Researcher: The target is a UspA domain-containing protein from an unclassified Micavibrio, possibly just one domain of it. The site spans helices, strands and nearby loops, and the binder is a 66-residue minibinder.

Target sequence: MDEIERAEEKLMIKDGGVYLLVVDQSSEFKNALRTAAAYASSHNAHVALLEVIEEPGFQQWGAVEAQMIQEARKKSEEHLWDAAQLLYDIGCPYPSFYIEAGNSQEALLRVLDDDHDVRALVLAASPSSNPLISYFSGKGLSNLKVPLFIIPE

Starting binder: MVEIKKIEPGELEIIIDPEEEKKNPEKPITHYAAFPNGEVDPADLKLIKDFAKAGLEVAKEELAEQ

Co-folded model of the target and the binder:
Amino acid sequence: MDEIERAEEKLMIKDGGVYLLVVDQSSEFKNALRTAAAYASSHNAHVALLEVIEEPGFQQWGAVEAQMIQEARKKSEEHLWDAAQLLYDIGCPYPSFYIEAGNSQEALLRVLDDDHDVRALVLAASPSSNPLISYFSGKGLSNLKVPLFIIPE
Amino acid sequence: MVEIKKIEPGELEIIIDPEEEKKNPEKPITHYAAFPNGEVDPADLKLIKDFAKAGLEVAKEELAEQ
Repeated sequence: MDEIERAEEKLMIKDGGVYLLVVDQSSEFKNALRTAAAYASSHNAHVALLEVIEEPGFQQWGAVEAQMIQEARKKSEEHLWDAAQLLYDIGCPYPSFYIEAGNSQEALLRVLDDDHDVRALVLAASPSSNPLISYFSGKGLSNLKVPLFIIPE
Repeated sequence: MVEIKKIEPGELEIIIDPEEEKKNPEKPITHYAAFPNGEVDPADLKLIKDFAKAGLEVAKEELAEQ
């Protein structure tokens, strides 16, 4: 490990750990984001943002499918930058971005398996607009390796 | 101001401002925490309290902006 990589690891590793949020456009998400940002600013923690993009339906033509994925990715990038702007306005450090395609539960669990620094998962409590709440209210909780925080509207 | 109630093994309700919740029950000031194995580590409890205090500050700022 060279000096640059070691220095970057020190800058990315914080005492309070990584707090992973799943991005959506609800007011509940914005409240959860503000709460996580306030905590991170006070406790030397890092915020990570995950957006899961919808895969195209079955029976798609290849060129149509590729275009739909590209458009979904562009939209996701806009959502992530909007959330990053909210963090910046609060004075929170620059967040990490994850963009995953497919099933939300599987994408989230992949990120948790890949990022061992995650200390907690933070979800906004909007069951009608956040299917992850339904999943983790059932048997999905046993698949988590970190505490789940739920911030209601 | 922060009050923590155990709901089920490994599930906590965190009441951030119980007096304000009584005055304005339509604006939620309660957080929930769930722990995968039904156990709450003392370090996790401190984390919950600190996170809840951050939520209280956010709620106060939102009220002041209105």

How do they meet?

Modeller: The binder's third strand pairs with the target strand at Leu148 and Ile150, while its helix lies across target Tyr39 and Phe149. All structures and binding outcomes here are computed, and no experiment supports them.

Researcher: What does L47F do? Binder Leu47, in the helix, packs against target Tyr19, Tyr39, Arg119 and Phe149.

Modeller: It is predicted to be damaging, so the start remains the baseline. No reliable pose emerges, perhaps because a rigid ring fits poorly among those large side chains.

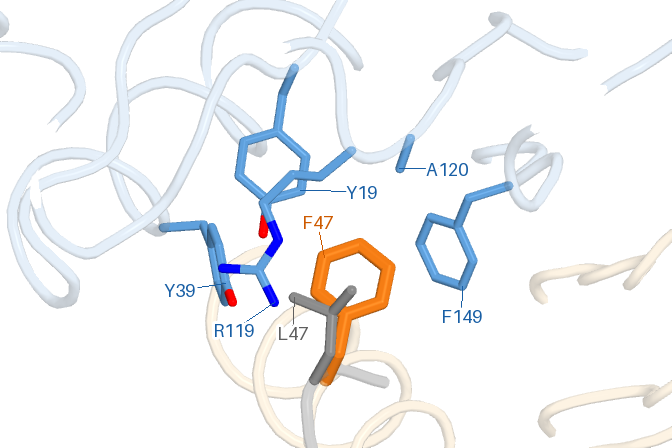
L47F beside target Tyr19, Tyr39, Arg119 and Phe149, with the old side chain gray, the new one orange and target residues blue. The close-ups each come from a single predicted structure, whose polar contacts are dashed; some don't hold up in repeat predictions, and the text doesn't count them.

Researcher: And E62L? Binder Glu62, late in the helix, only grazes target Asn31 and Arg34.

Modeller: The modelled interaction gets stronger, and this mutant becomes the baseline. Leu62 merely brushes Asn31, so contacts don't explain the gain.

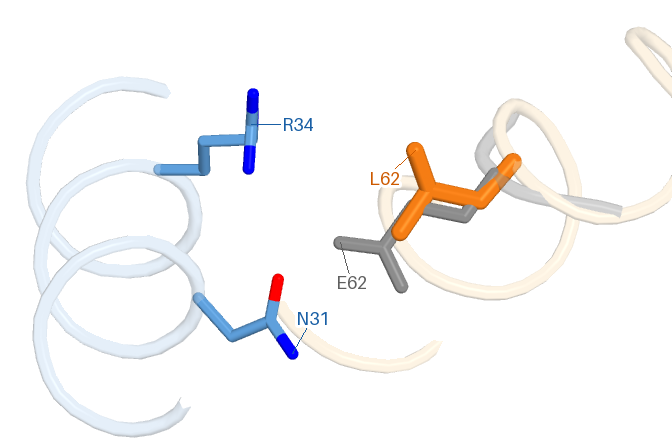
E62L near target Asn31 and Arg34.

Researcher: One helical turn back, binder Val58 rests on target Arg34. What about V58Y?

Modeller: A large predicted loss. The binder has no dependable placement, and tyrosine may be too bulky against the target helix.

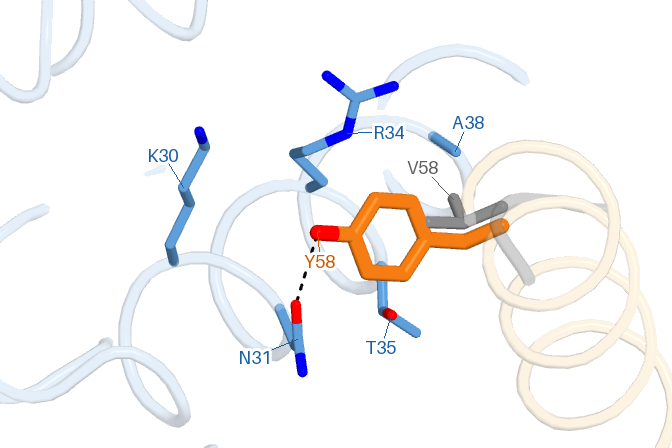
V58Y with target Asn31, Arg34, Thr35 and Ala38.

Researcher: Does V58L behave differently at that Arg34 contact?

Modeller: It too is predicted to be very damaging, with an uncertain pose. Leucine adds just one carbon, which suggests little spare room. Val58 stays.

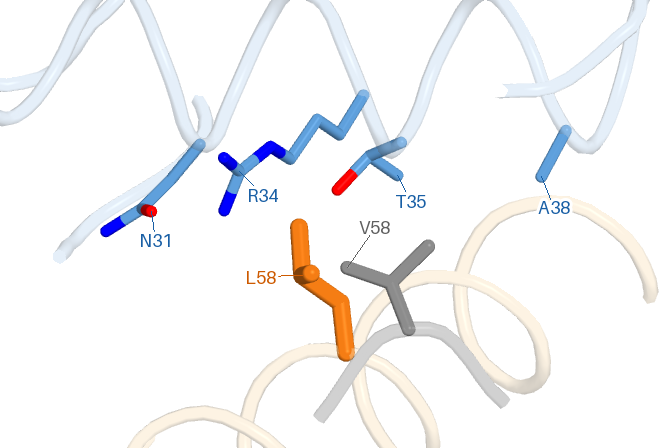
V58L facing target Arg34, Thr35 and Ala38.

Researcher: In the binder helix, Asp50 packs on target Tyr39 and His43 and hydrogen-bonds to the histidine. How does D50N fare?

Modeller: The modelled interaction gets weaker, so Asp50 stays. Asparagine preserves both contacts and the hydrogen bond. The negative charge may matter, though the contacts alone can't show that.

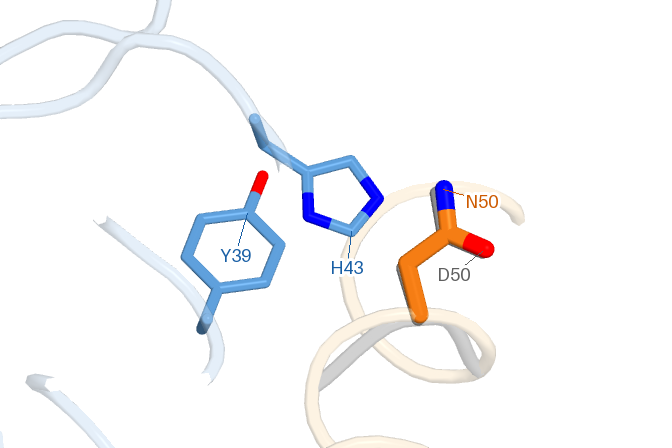
D50N beside target Tyr39 and His43.

Researcher: Take A33T/I48L/D50V. Binder Ala33, in the third strand, and Ile48, in the helix, touch target Phe149, while Asp50 bonds to His43.

Modeller: The predicted loss is large, and no trustworthy pose results. Valine's side chain cannot hydrogen-bond to His43, but any of the three mutations could be responsible.

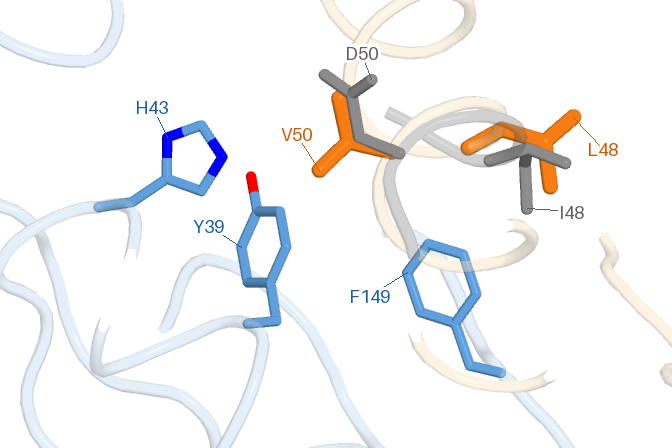
D50V and I48L with target Tyr39, His43 and Phe149.

Researcher: What happens with F51K? Binder Phe51 reaches from the helix to target Thr35, Ala36, Tyr39, Val122, Phe149 and Ile151.

Modeller: The modelled interaction gets much weaker, and the binder's position is unresolved. Lysine probably puts a charge into a largely nonpolar pocket while failing to fill it as the ring does.

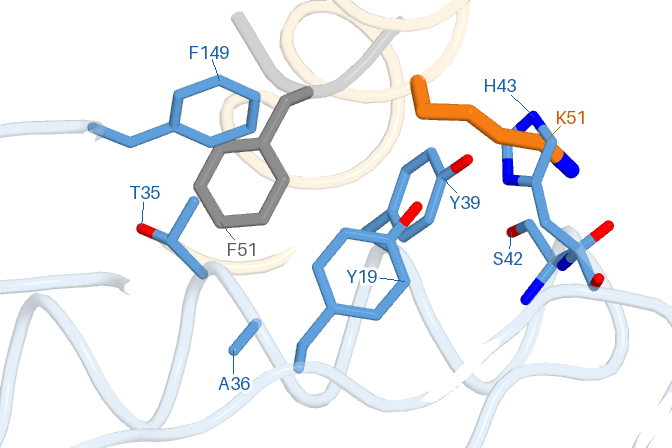
F51K laid onto the baseline pose, among target Thr35, Ala36, Tyr39 and Phe149.

Researcher: And A54M, where the binder helix sits against target Ala38 and Tyr39?

Modeller: That is predicted to be highly damaging, with no convincing pose. The helices likely approach too closely to accommodate methionine, so Ala54 stays.

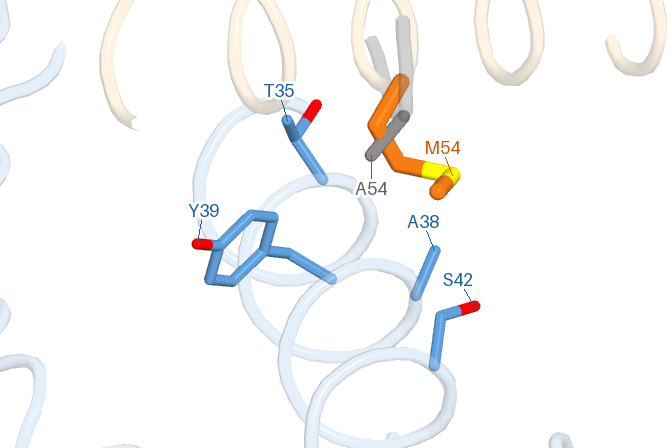
A54M opposite target Ala38 and Tyr39.

Researcher: Binder Leu12, in the second strand, has no steady contact with the target. What does L12F give?

Modeller: A predicted gain, and a new baseline. Phe12 makes no steady contact either, but binder Glu61 gains a salt bridge to target Arg34, Val58 reaches Thr35, and Tyr32 packs on Ile150, while Ile48 loses its packing on Phe149. The effect may be indirect, through the binder's own packing.

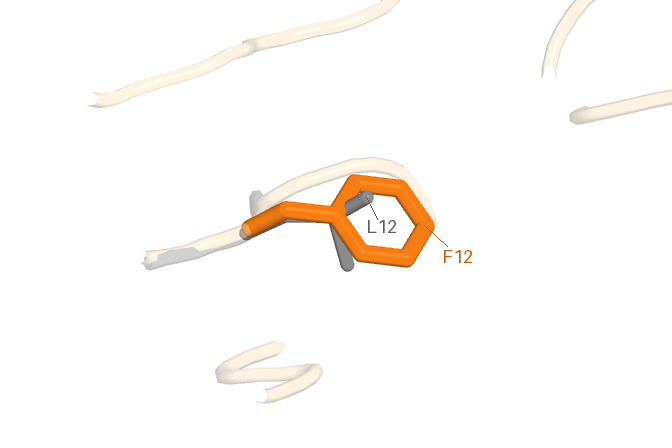
L12F, with no target residue close enough to draw.

Researcher: Consider A33G/P36H/V58A. Binder Ala33 touches target Phe149, Pro36 in a loop meets Leu141, Leu144 and Val146, and Val58 contacts Arg34 and Thr35.

Modeller: The modelled interaction gets far weaker, leaving no reliable pose. Two side chains shrink and a polar ring arrives at a greasy patch, but their effects can't be separated.

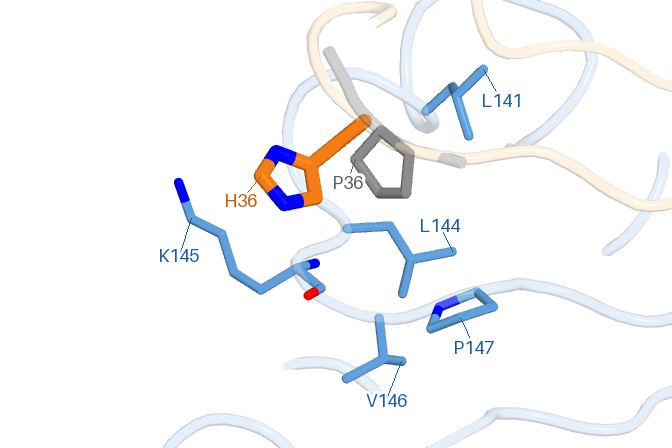
P36H near target Leu141, Leu144 and Val146.

Researcher: How about A43G/F51V/A54E in the helix? Binder Ala43 skims target Arg119, Phe51 fills its pocket, now including Tyr19, and Ala54 meets Ala38 and Tyr39.

Modeller: It is predicted to be damaging, so the baseline holds. The pose shifts: Val51 keeps only target Tyr39 and Phe149, Glu54 adds Ser42, and Gly43 grazes Leu11 and Met12. Binder His31 gains a hydrogen bond to Tyr39, but Ala34 and Pro36 lose Leu141. An underfilled pocket plausibly contributes.

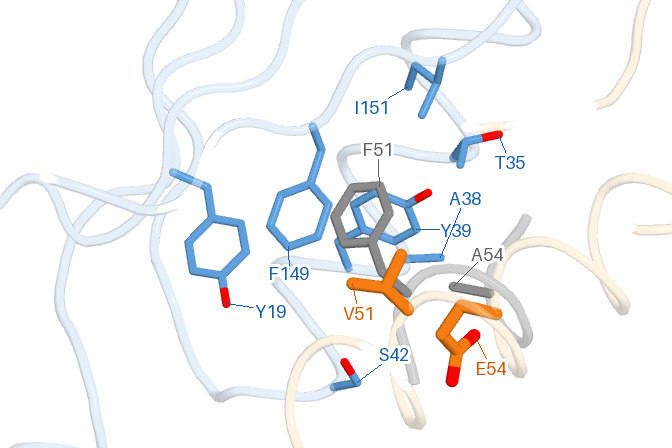
F51V and A54E with target Ala38, Tyr39, Ser42 and Phe149.

Researcher: What of A33L/L62F/E65Q? Binder Ala33 lies on target Phe149, Leu62 brushes Asn31 and Arg34, and Glu65, near the helix end, forms a salt bridge with Arg34.

Modeller: This brings a large predicted loss. Leu33 still touches Phe149, Phe62 has no steady partner, and neutral Gln65 only grazes Arg34. Binder Phe51 also loses target Ala36 and Val122, and Pro36 trades Leu141 for Lys145. Bulk at position 33 might lift the binder, although nothing isolates it.

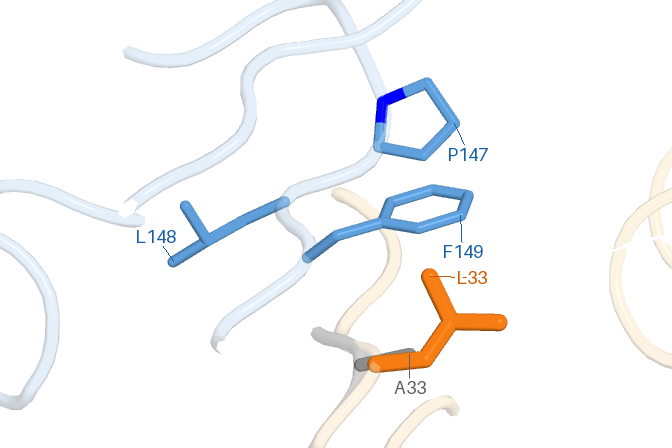
A33L beside target Pro147, Leu148 and Phe149.

Researcher: And A34M/E61D/L62F? Binder Ala34 touches target Leu141 and pairs its backbone with Leu148, Glu61 bridges to Arg34, and Leu62 is at the fringe.

Modeller: The combination is predicted to be advantageous and becomes the baseline. Met34 keeps the backbone bond and packs on target Ser137, Leu141 and Leu148. Asp61 and Phe62 have no steady contacts, and binder Glu65 loses its salt bridge too. Methionine's extra nonpolar packing may outweigh those losses, but it isn't tested alone.

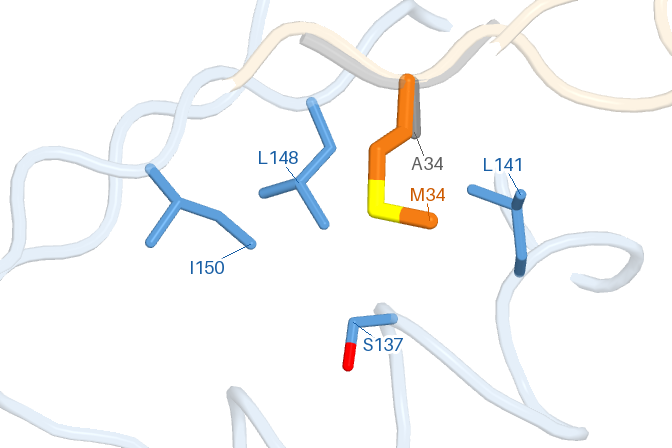
A34M with target Ser137, Leu141, Leu148 and Ile150.

Researcher: In the binder helix, Ala52 and Phe62 lack steady target contacts, and Val58 packs on target Arg34 and Thr35. What does A52G/V58T/F62L do?

Modeller: The modelled interaction gets stronger, so all three carry forward. Thr58 keeps Arg34 and hydrogen-bonds to Thr35, Leu62 packs on Arg34, and Gly52 stays clear of the target. Binder Glu65 regains its salt bridge, Ile14 reaches Phe149, and Phe51 picks up Tyr19. Threonine may suit because it adds a hydroxyl at about valine's size, though the credit can't be divided.

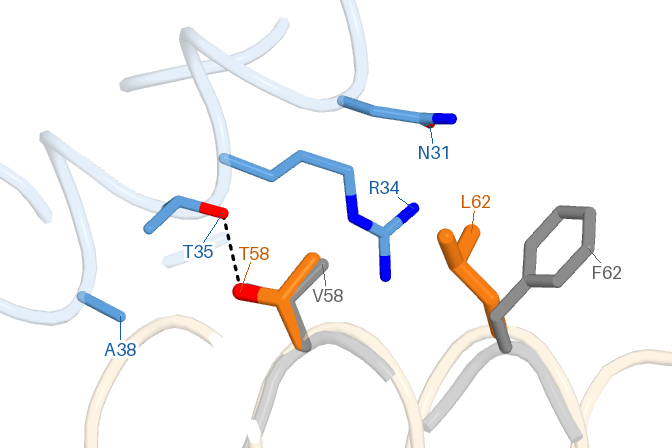
V58T and F62L along target Asn31, Arg34 and Thr35.

Researcher: Binder Thr30, in the third strand, only just reaches target Pro152. How does T30L compare?

Modeller: It is predicted to be tolerated, with essentially no change, and the baseline keeps threonine. Leu30 is equally peripheral, which probably explains the indifference, although binder Ala54 gains contact with target Thr35.

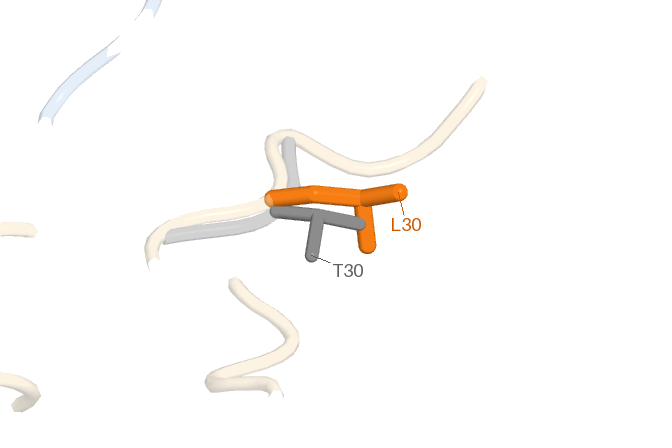
T30L, with no target residue near enough to show.

Researcher: What about L47K/F51M/E65S? Binder Leu47 and Phe51 share target Tyr19, Tyr39 and Phe149, and Glu65 pairs with Arg34.

Modeller: It is predicted to be severely damaging, and the pose is uncertain. A charge enters the aromatic cluster, a ring leaves it, and serine cannot form the salt bridge. Each could contribute.

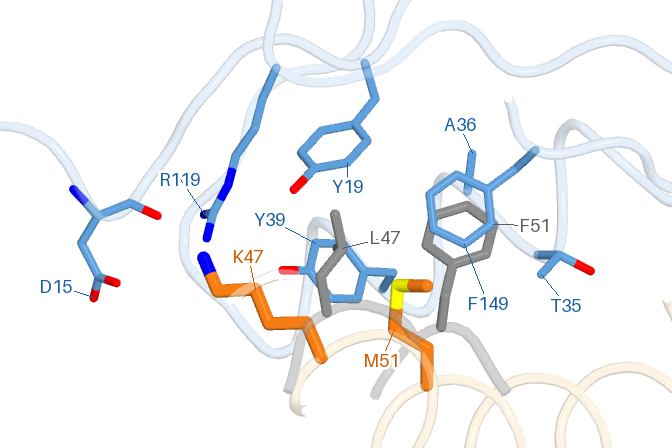
F51M and L47K laid onto the baseline pose, near target Tyr19, Tyr39 and Phe149.

Researcher: Does staying nonpolar matter, as in I48M/F51L/A54V? Binder Ile48 skims target Phe149, Phe51 occupies the pocket, and Ala54 faces Ala38 and Tyr39.

Modeller: The predicted loss is large. Met48 packs on Phe149 and Val54 adds Thr35, but Leu51 retains only Tyr39 and Phe149, and binder Ile14 loses Phe149. Shape seems to matter as well as greasiness, with a smaller residue at 51 and a larger one at 54 both suspect.

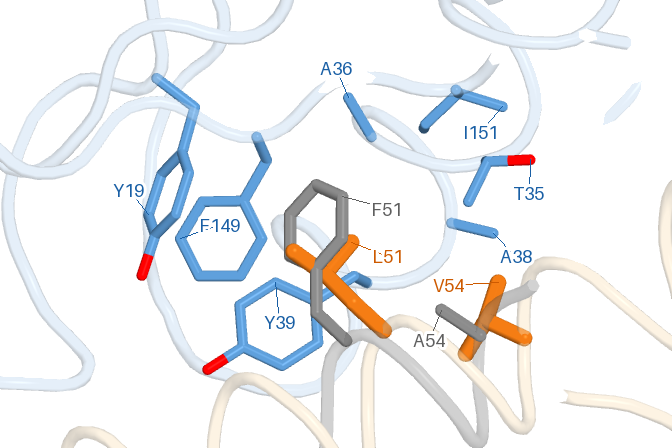
F51L and A54V among target Thr35, Ala38, Tyr39 and Phe149.

Researcher: And P36Y/I48M/D50V? Binder Pro36 lies on target Leu141, Leu144 and Val146, Ile48 grazes Phe149, and Asp50 bonds to His43.

Modeller: The modelled interaction gets much weaker, with no credible pose. Tyrosine may disturb the loop and valine gives up the hydrogen bond, but the cause remains unresolved.

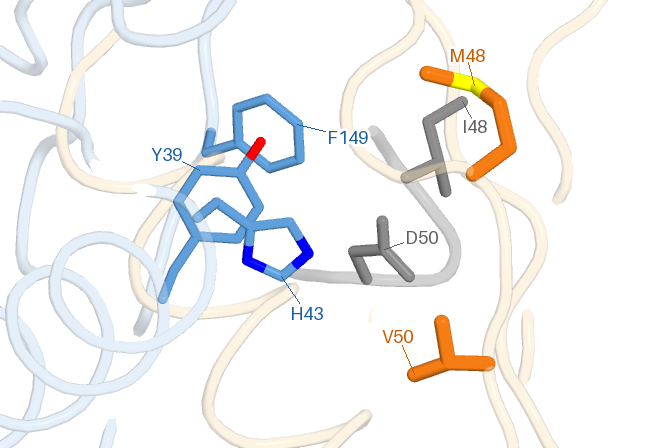
D50V and I48M laid onto the baseline pose, with target Tyr39, His43 and Phe149.

Researcher: Which design stands best overall?

Modeller: The one carrying L12F/A34M/A52G/V58T/E61D/E62L. Its interface is confidently modelled and predicted to be far better than the starting one.

Final binder: MVEIKKIEPGEFEIIIDPEEEKKNPEKPITHYAMFPNGEVDPADLKLIKDFGKAGLETAKDLLAEQ

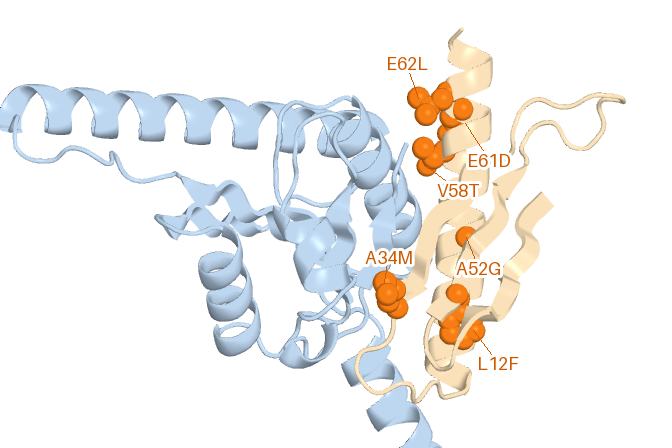
The whole final complex, with the target pale blue, the binder pale orange and side chains that differ from the start as orange spheres.

Researcher: What does this target want from a binder?

Modeller: The predictions favor a paired strand beside a closely fitted helix. Binder Tyr32 and Met34 make backbone bonds to target Ile150 and Leu148, with small Ala33 over Phe149, and Met34 and Pro36 covering the nonpolar patch around Leu141.

On the binder helix, they favor aromatic Phe51 in the pocket by target Tyr39 and Phe149, aliphatic Leu47 beside it, acidic Asp50 at target His43, and small Ala54 against Ala38. Further along, compact Thr58 bonds to target Thr35, while Leu62 and acidic Glu65 engage Arg34. Support for Ala33, Met34, Pro36, Thr58 and Glu65 comes only from combined mutations.

The predictions argue against extra bulk at binder positions 47, 54 and 58, removing the charge at 50, and replacing the ring at 51 with a charged or smaller side chain.